A nanobody against Immunity protein 22

A tyrosine on a strand, just after an isoleucine and a glycine, is the landmark of this site on Immunity protein 22 from Eubacterium. Around it lie more tyrosines, several acidic side chains and a hydrophobic stretch of loop.

The target sequence: MFCQSDVFWNNISEQNVSGDDIAEYIYSSDYLNTQNPTEYCEIENEYNPDLIRYFFEAEKYQTEEEYKEIFFQGFLDGDIDKKEYYAAELAFKNLINILSVKSNVYVYYEFLAPIDKNSPFHNSSDVDFDFEFVKSNQGKFVQIVDKFKLEQISILFAREIVIGYLIFDNIKSVLVCSGMHGYILSAEKLNRKLLNDISSQVRIEKVY

The starting nanobody: EVQLVESGGGLVQAGGSLRLSCVASGITLSSRAVAWYRQPPGNERDWVATILGVIKKYADSVKGRFTVSRDNAKNTLYLQMNSLEPEDTATYYCWDNRADIWGQGTLVTVSS

This is the structural model for those sequences.
């Protein structure tokens, strides 16, 4: 009902898309229409089953026991080494650059929390964010043409200043970001060369 | 018009559990970022959790104990609070980011 790929991607090319349209495309009908979830039950298949799902994460580790989530607040609190943090952030930016090749790039995002004195936004003096652009476009479907703007937006996601989606029309893929990890939801199987390029930067696995 | 109405607060003993609800009208929660905040007595509001679609983020102080979820058919946001401690005592608010709208709040008191 909500997962017709041609309809969604035709609307993208005409820039006739809302946050509701994105949600209706990437999430399952069961998730969107859930009634009375049990107090302890999670919906097991939140994503549209017609899309091919790839899990990605910018954290690097050799065993699951060695896994350590890399996130900006942990770096600010002194819990995450500076070199480890910026290596993950660079890997995440490179992932987005790889996905953007010969593609129109669109974004939908909202602030994770109000921007106040304690926001990661104010702890990011190393980046010259265009705050007026960021603020004026939250909650909107926006095409990103400027490569430097895309890199700034990538950092907003990486530092969890915003949450949302990045959309790449050439590969018919939606990136759902939770910091520097999440899912790539694709209408078509990503080709092997693209997957190899991605895997050089981040851990990526197809999810059944 | 946009309204958010919290409910489910009450008195609970330490170690107990409670589920808060936030019913929205005038907006559709499934496509928006919506958050829980809490205001301990005599203190400022603290961020607790935010949800957008399936993306869920939590303050460090509640990770592993609190879970945000949504019933999209009822346009209702939930906060499941487990392993409650006295420091969780606060008025809990839901907040819609795009409309910048707060609910009236629901009081949670955790006794030792």
């Amino acid at each position: 009902m909500f997962c017709q790929s041609d309809v969604f991607w035709n609307n993208i090319s005409e820039q006739n898309v809302s946050g509701d349209d994105i949600a209706e495309y990437i999430y399952s009908s069961d998730y969107l229409n859930t009634q009375n979830p049990t107090e302890y039950c999670e919906i097991e298949n939140e994503y549209n089953p017609d899309l091919i799902r790839y899990f990605f994460e910018a954290e690097k580790y050799q065993t699951e026991e060695e896994y350590k989530e890399i996130f900006f607040q942990g770096f600010l609190d002194g819990d995450i080494d500076k070199k480890e943090y910026y290596a993950a952030e660079l890997a995440f930016k490179n992932l987005i650059n790889i996905l953007s090749v010969k593609s129109n790039v669109y974004v939908y995002y909202e602030f994770l929390a109000p921007i106040d004195k304690n926001s990661p936004f104010h702890n990011s003096s190393d980046v010259d964010f265009d705050f007026e652009f960021v603020k004026s476009n939250q909650g909107k479907f926006v095409q990103i043409v400027d490569k430097f703007k895309l890199e700034q937006i990538s950092i907003l996601f990486a530092r969890e200043i915003v949450i949302g989606y990045l959309i790449f029309d050439n590969i018919k893929s939606v990136l759902v970001c939770s910091g520097m990890h999440g899912y790539i939801l694709s209408a078509e199987k990503l080709n092997r060369k693209l997957l190899n390029d991605i895997s050089s930067q981040v851990r990526i696995e197809k999810v059944y | 018009e946009v309204q958010l109405v919290e409910s489910g607060g009450g008195l609970v003993q330490a170690g107990g559990s409670l589920r808060l609800s936030c019913v929205a009208s005038g907006i559709t929660l499934s496509s928006r970022a919506v958050a829980w905040y809490r205001q301990p007595p005599g203190n400022e509001r603290d961020w607790v959790a935010t949800i957008l679609g399936v993306i869920k983020k939590y303050a460090d102080s509640v990770k592993g104990r609190f879970t945000v979820s949504r019933d999209n058919a009822k346009n209702t946001l939930y906060l499941q609070m487990n392993s409650l401690e006295p420091e969780d005592t606060a008025t809990y608010y839901c907040w819609d980011n795009r409309a910048d709208i707060w609910g009236q709040g629901t009081l949670v008191t955790v006794s030792s």

All structures and binding effects here are computed, and only experiment could confirm them. Numbering runs sequentially along each chain, without an antibody scheme. At the start, the binder's CDR1 lay against target D20, Y108 and E110, its CDR2 reached the landmark Y165, and its framework and CDR3 covered target L112 to P114. Each trial mutated the reference, the best binder so far.

The first trial, R32->H/L52->P, was strongly disfavored by the calculation. Binder R32 in CDR1 had only grazed target E110, while L52 in CDR2 had packed against target I163 and Y165. The variant had no reliable pose, so its contacts could not be read. Proline may have distorted the loop, but the mutations were not separated.

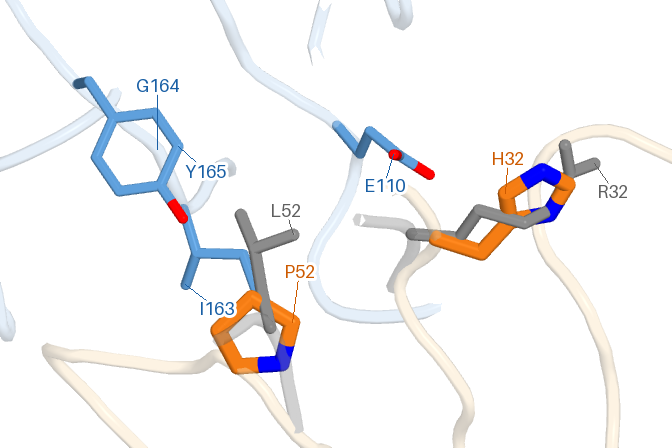
R32->H/L52->P laid onto the earlier pose near target E110, I163 and Y165, with old side chains gray, new ones orange and target residues blue. Throughout, dashed lines are the polar contacts of just the one model drawn; the discussion ignores those that don't recur across predictions.

With L52->G/G53->S, predicted affinity fell sharply. Again no trustworthy pose emerged. Glycine removed the side chain that had rested on target I163 and Y165, a plausible cost, although serine also replaced a glycine whose backbone had bonded to target Y31.

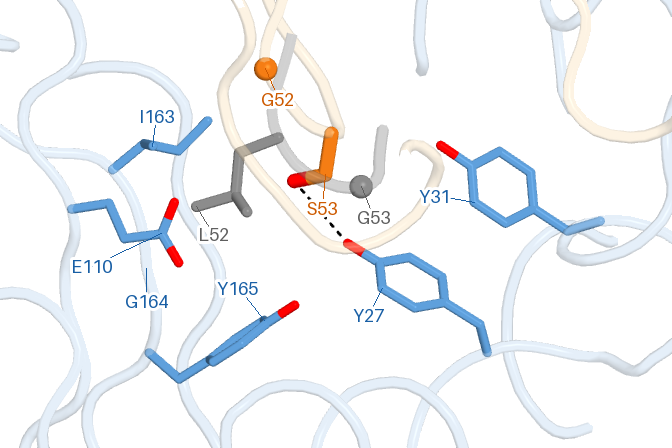
L52->G/G53->S near target Y31, I163 and Y165.

The calculation disfavored S31->A/G53->D. In CDR1, alanine still touched target D20 but lacked the hydroxyl that had hydrogen-bonded to it. Binder D53 kept the backbone bond to target Y31, packed against Y27 and gained a hydrogen bond to Y165. The lost hydroxyl may have outweighed these gains.

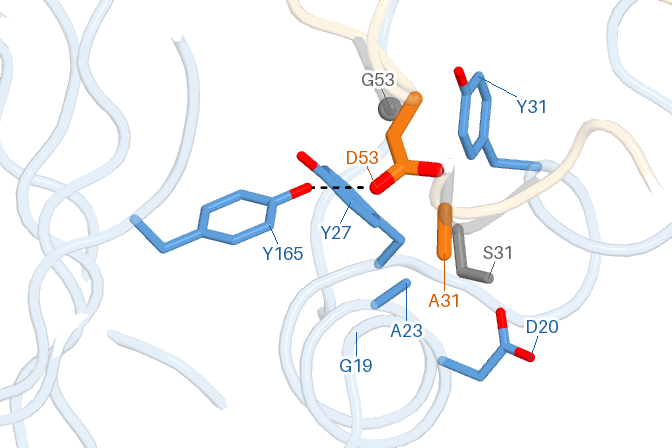
S31->A/G53->D near target D20, Y27, Y31 and Y165.

For V54->G/K57->R, both in CDR2, predicted affinity rose. Glycine gave up valine's packing on target Y27, Y31, E46 and Y47, while arginine kept lysine's salt bridge to target E160 and hydrogen bond to S178. The pose shifted, bringing binder L52 against target Y108 and E110, and binder I55 against Y165. Shedding the valine may have let the loop settle differently. This pair became the reference.

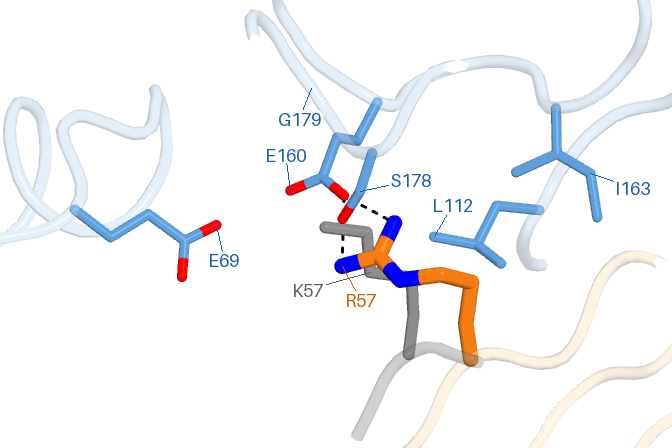
K57->R near target L112, E160 and S178.

L52->M/G53->D was favored by the calculation. Methionine, longer and more flexible than leucine, kept target Y108 and I163 and reached G164 and Y165. Aspartate replaced a glycine that made little contact, packing on target Y27 and bonding to Y31 and Y165. Binder S31 also gained bonds to the backbone of target G19 and D20. Since aspartate had earlier appeared in a disfavored pair, its effect probably depended on the accompanying changes. Both mutations were carried forward.

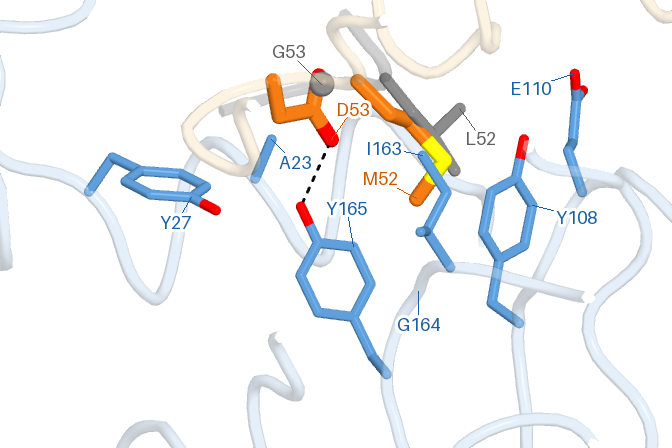
L52->M/G53->D near target Y27, Y108, I163, G164 and Y165.

Reverting with D53->G/G54->V brought a large fall in predicted affinity. Valine recovered its old packing around target Y27 and Y31, but the aspartate's bond to Y165 vanished, binder M52 left that ring, and binder S31 lost its bonds to the backbone of target G19 and D20. Valine's extra contacts apparently did not compensate.

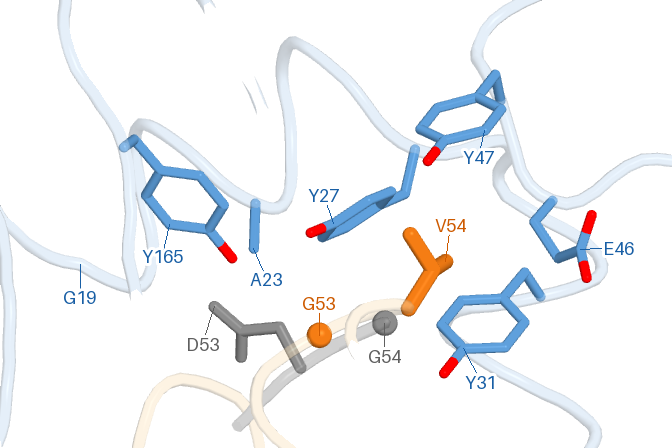
D53->G/G54->V near target Y27, Y31, E46, Y47 and Y165.

S30->D/S31->G lowered predicted affinity. Both CDR1 serines had hydrogen-bonded to target D20. Aspartate instead placed a negative charge near target D20 and E24, and glycine retained only the backbone bond to Y108. Repulsion in this acidic patch was a likely cost.

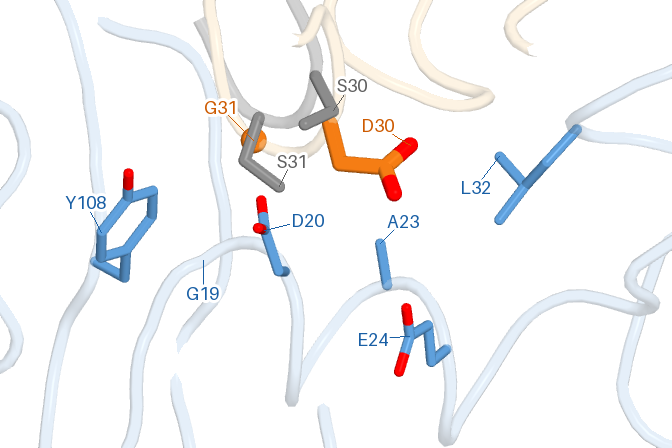
S30->D/S31->G near target G19, D20, E24 and Y108.

A33->G/D53->G was disfavored by the calculation. At CDR1 position 33, glycine kept the backbone bond to target E110 but lost alanine's packing. At 53, it gave up the contacts with target Y27, Y31 and Y165, and binder S31 lost bonds as well. Both trials that removed D53 thus fared worse, though neither isolated it.

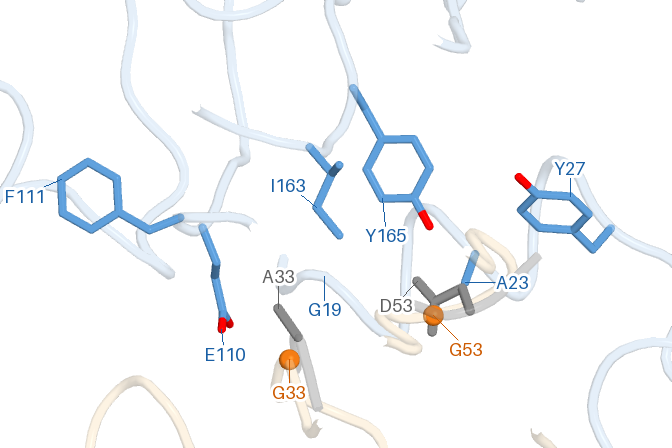
A33->G/D53->G near target Y27, E110 and Y165.

Predicted affinity dropped steeply with G54->D/I55->L. Aspartate packed on target Y27 and Y31 and bonded to Y31, replacing glycine's backbone bond to Y27. Leucine at CDR2 position 55 touched target I163 but lost V176, and binder R57 and K63 lost salt bridges to target E69. As with valine, a side chain at 54 may have hindered the loop's seating.

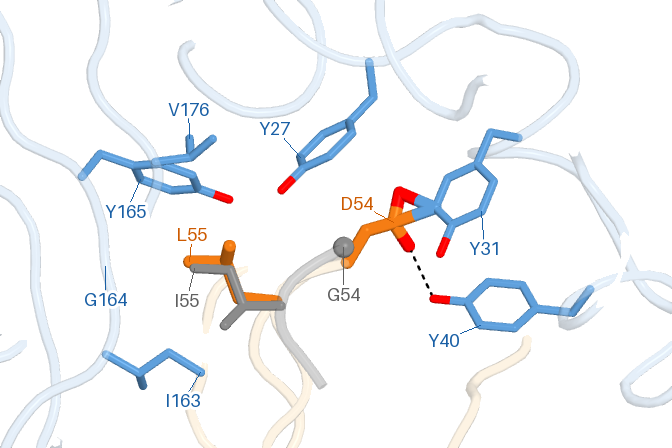
G54->D/I55->L near target Y27, Y31, I163 and V176.

The CDR3 pair W95->I/D100->E raised predicted affinity. Isoleucine stayed on target P114 while giving up tryptophan's contact with A113. Aspartate had had no steady partner, whereas glutamate, one methylene longer, formed a salt bridge with target K135. Binder N97 traded its bond to target E110 for bonds to the backbone of F111 and L112. Either the added reach or the reduced bulk could have helped, and both mutations entered the reference.

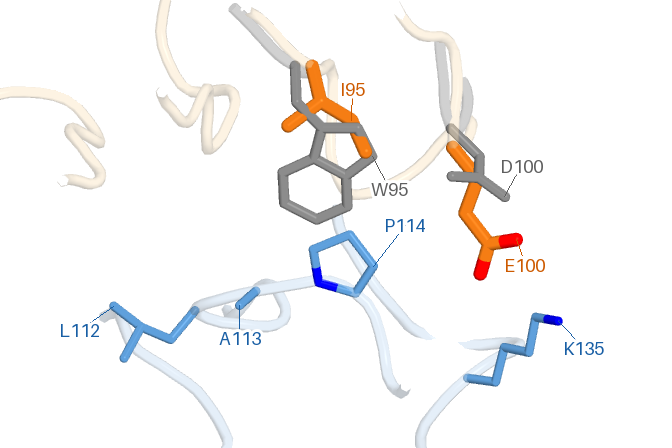
W95->I/D100->E near target A113, P114 and K135.

The calculation heavily disfavored I55->V/N97->G. Isoleucine had spanned target I163, G164, Y165 and V176, but the shorter valine touched only I163. In CDR3, glycine lost asparagine's bonds to the backbone of target F111 and L112. Hydrophobic and polar contacts were therefore lost together.

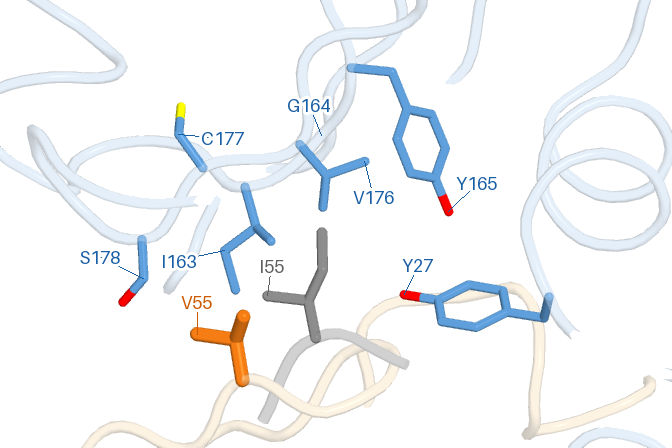
I55->V near target I163, G164, Y165 and V176.

S31->R/I55->F also sent predicted affinity far down. Arginine exchanged serine's hydrogen bonds for a salt bridge to target D20. Phenylalanine left target I163 and extended toward C177 and S178, while binder R57 lost target E69 and binder I95 lost P114. The ring may have been too bulky to fit without disturbing distant contacts.

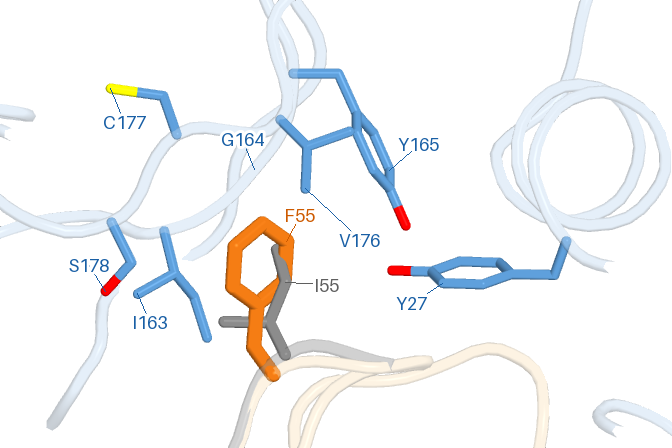
I55->F near target I163, Y165, V176, C177 and S178.

S31->G/R57->K left predicted affinity about level, and the reference stood. Glycine again kept only the backbone bond to target Y108. Lysine retained the salt bridge to target E160, lost that to E69 and bonded to S178. This tolerance suggested that D30 had caused the earlier CDR1 loss, and that losing the S31 hydroxyl was not always costly.

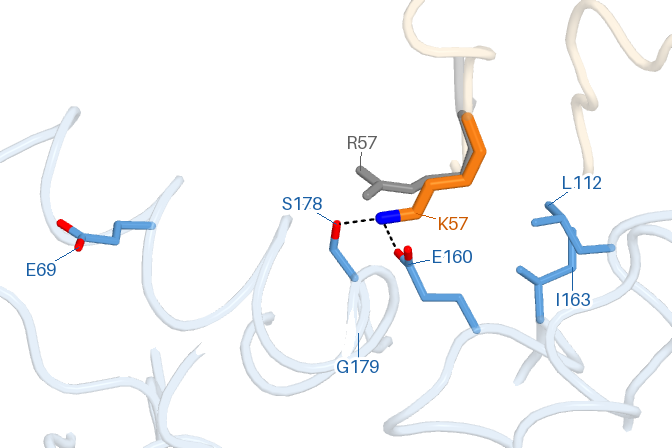
R57->K near target E69, E160 and S178.

With K56->I/N97->L, predicted affinity fell. CDR2 position 56 hardly met the target with either side chain. Leucine packed on target A113 and P114 but could not reproduce asparagine's bonds to the backbone of F111 and L112. Leaving those backbone groups without their partner was a plausible cost.

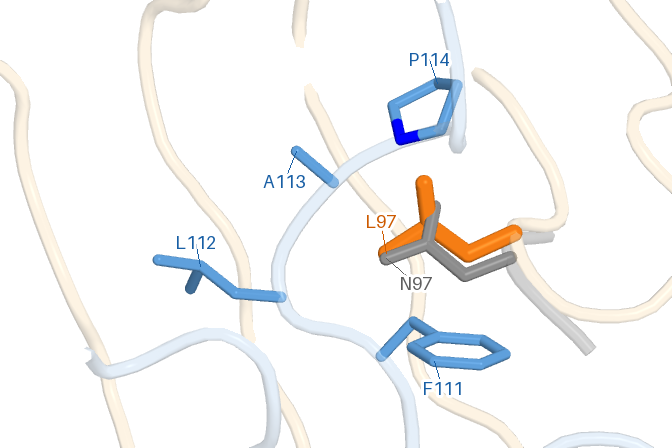
N97->L near target F111, L112, A113 and P114.

The calculation was essentially indifferent to S31->R/N97->T, so neither was kept. Arginine again replaced serine's bonds with a salt bridge to target D20. Threonine preserved the bond to the backbone of target F111, lost that to L112 and packed on A113 and P114. Arginine's tolerance here pointed to F55 as the main problem in its earlier pairing.

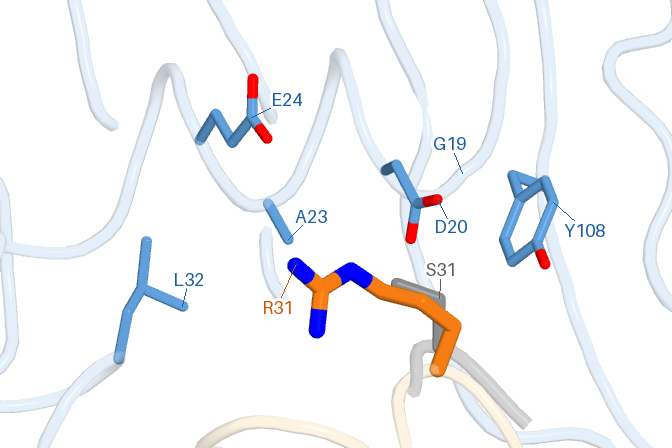
S31->R near target G19, D20 and Y108.

I55->V/R57->K was disfavored by the calculation. Valine again touched only target I163, and lysine again kept E160 while losing E69. Because lysine had been tolerated in another pair, the shortened side chain at 55 was the likelier cause.

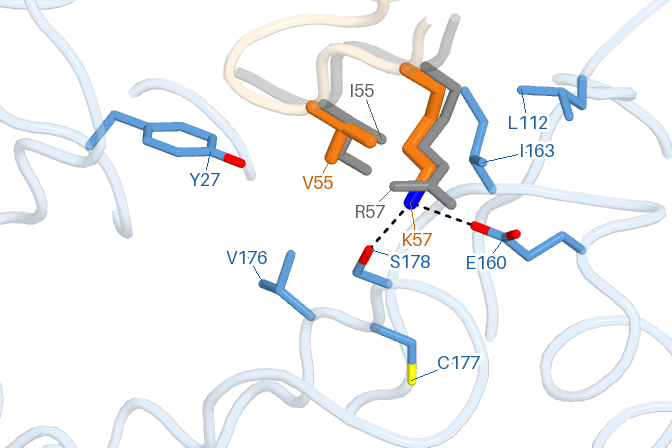
I55->V/R57->K near target E160, I163, V176 and S178.

The best design carried L52->M/G53->D/V54->G/K57->R/W95->I/D100->E. Its predicted affinity was far above that of the start, and its interface was modelled with confidence.

The final sequence: EVQLVESGGGLVQAGGSLRLSCVASGITLSSRAVAWYRQPPGNERDWVATIMDGIKRYADSVKGRFTVSRDNAKNTLYLQMNSLEPEDTATYYCIDNRAEIWGQGTLVTVSS

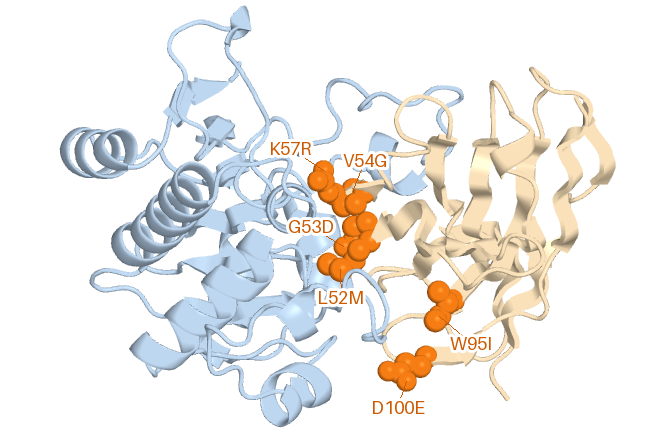
The whole final complex, with the target pale blue, the binder pale orange and side chains that differ from the start as orange spheres.

All mutations came in pairs, so preferences at single positions remain inferences. The predictions favor a CDR2 fitted closely around target I163, G164 and Y165: a flexible hydrophobic methionine at binder 52, an aspartate at 53 to bond with Y165, glycine at 54, and isoleucine at 55 reaching target V176. Binder 57 suits a positive charge facing target E160, with arginine also reaching E69.

In CDR1, the predictions favor serine at 30 beside target D20 and alanine at 33 against E110, while 31 is more forgiving. In CDR3, they favor isoleucine at 95 on target P114, a small polar side chain at 97 bonding to the backbone near F111, and glutamate at 100 reaching K135. They argue against an acid at binder 30, proline or glycine at 52, valine or aspartate at 54, valine, leucine or phenylalanine at 55, and glycine or leucine at 97.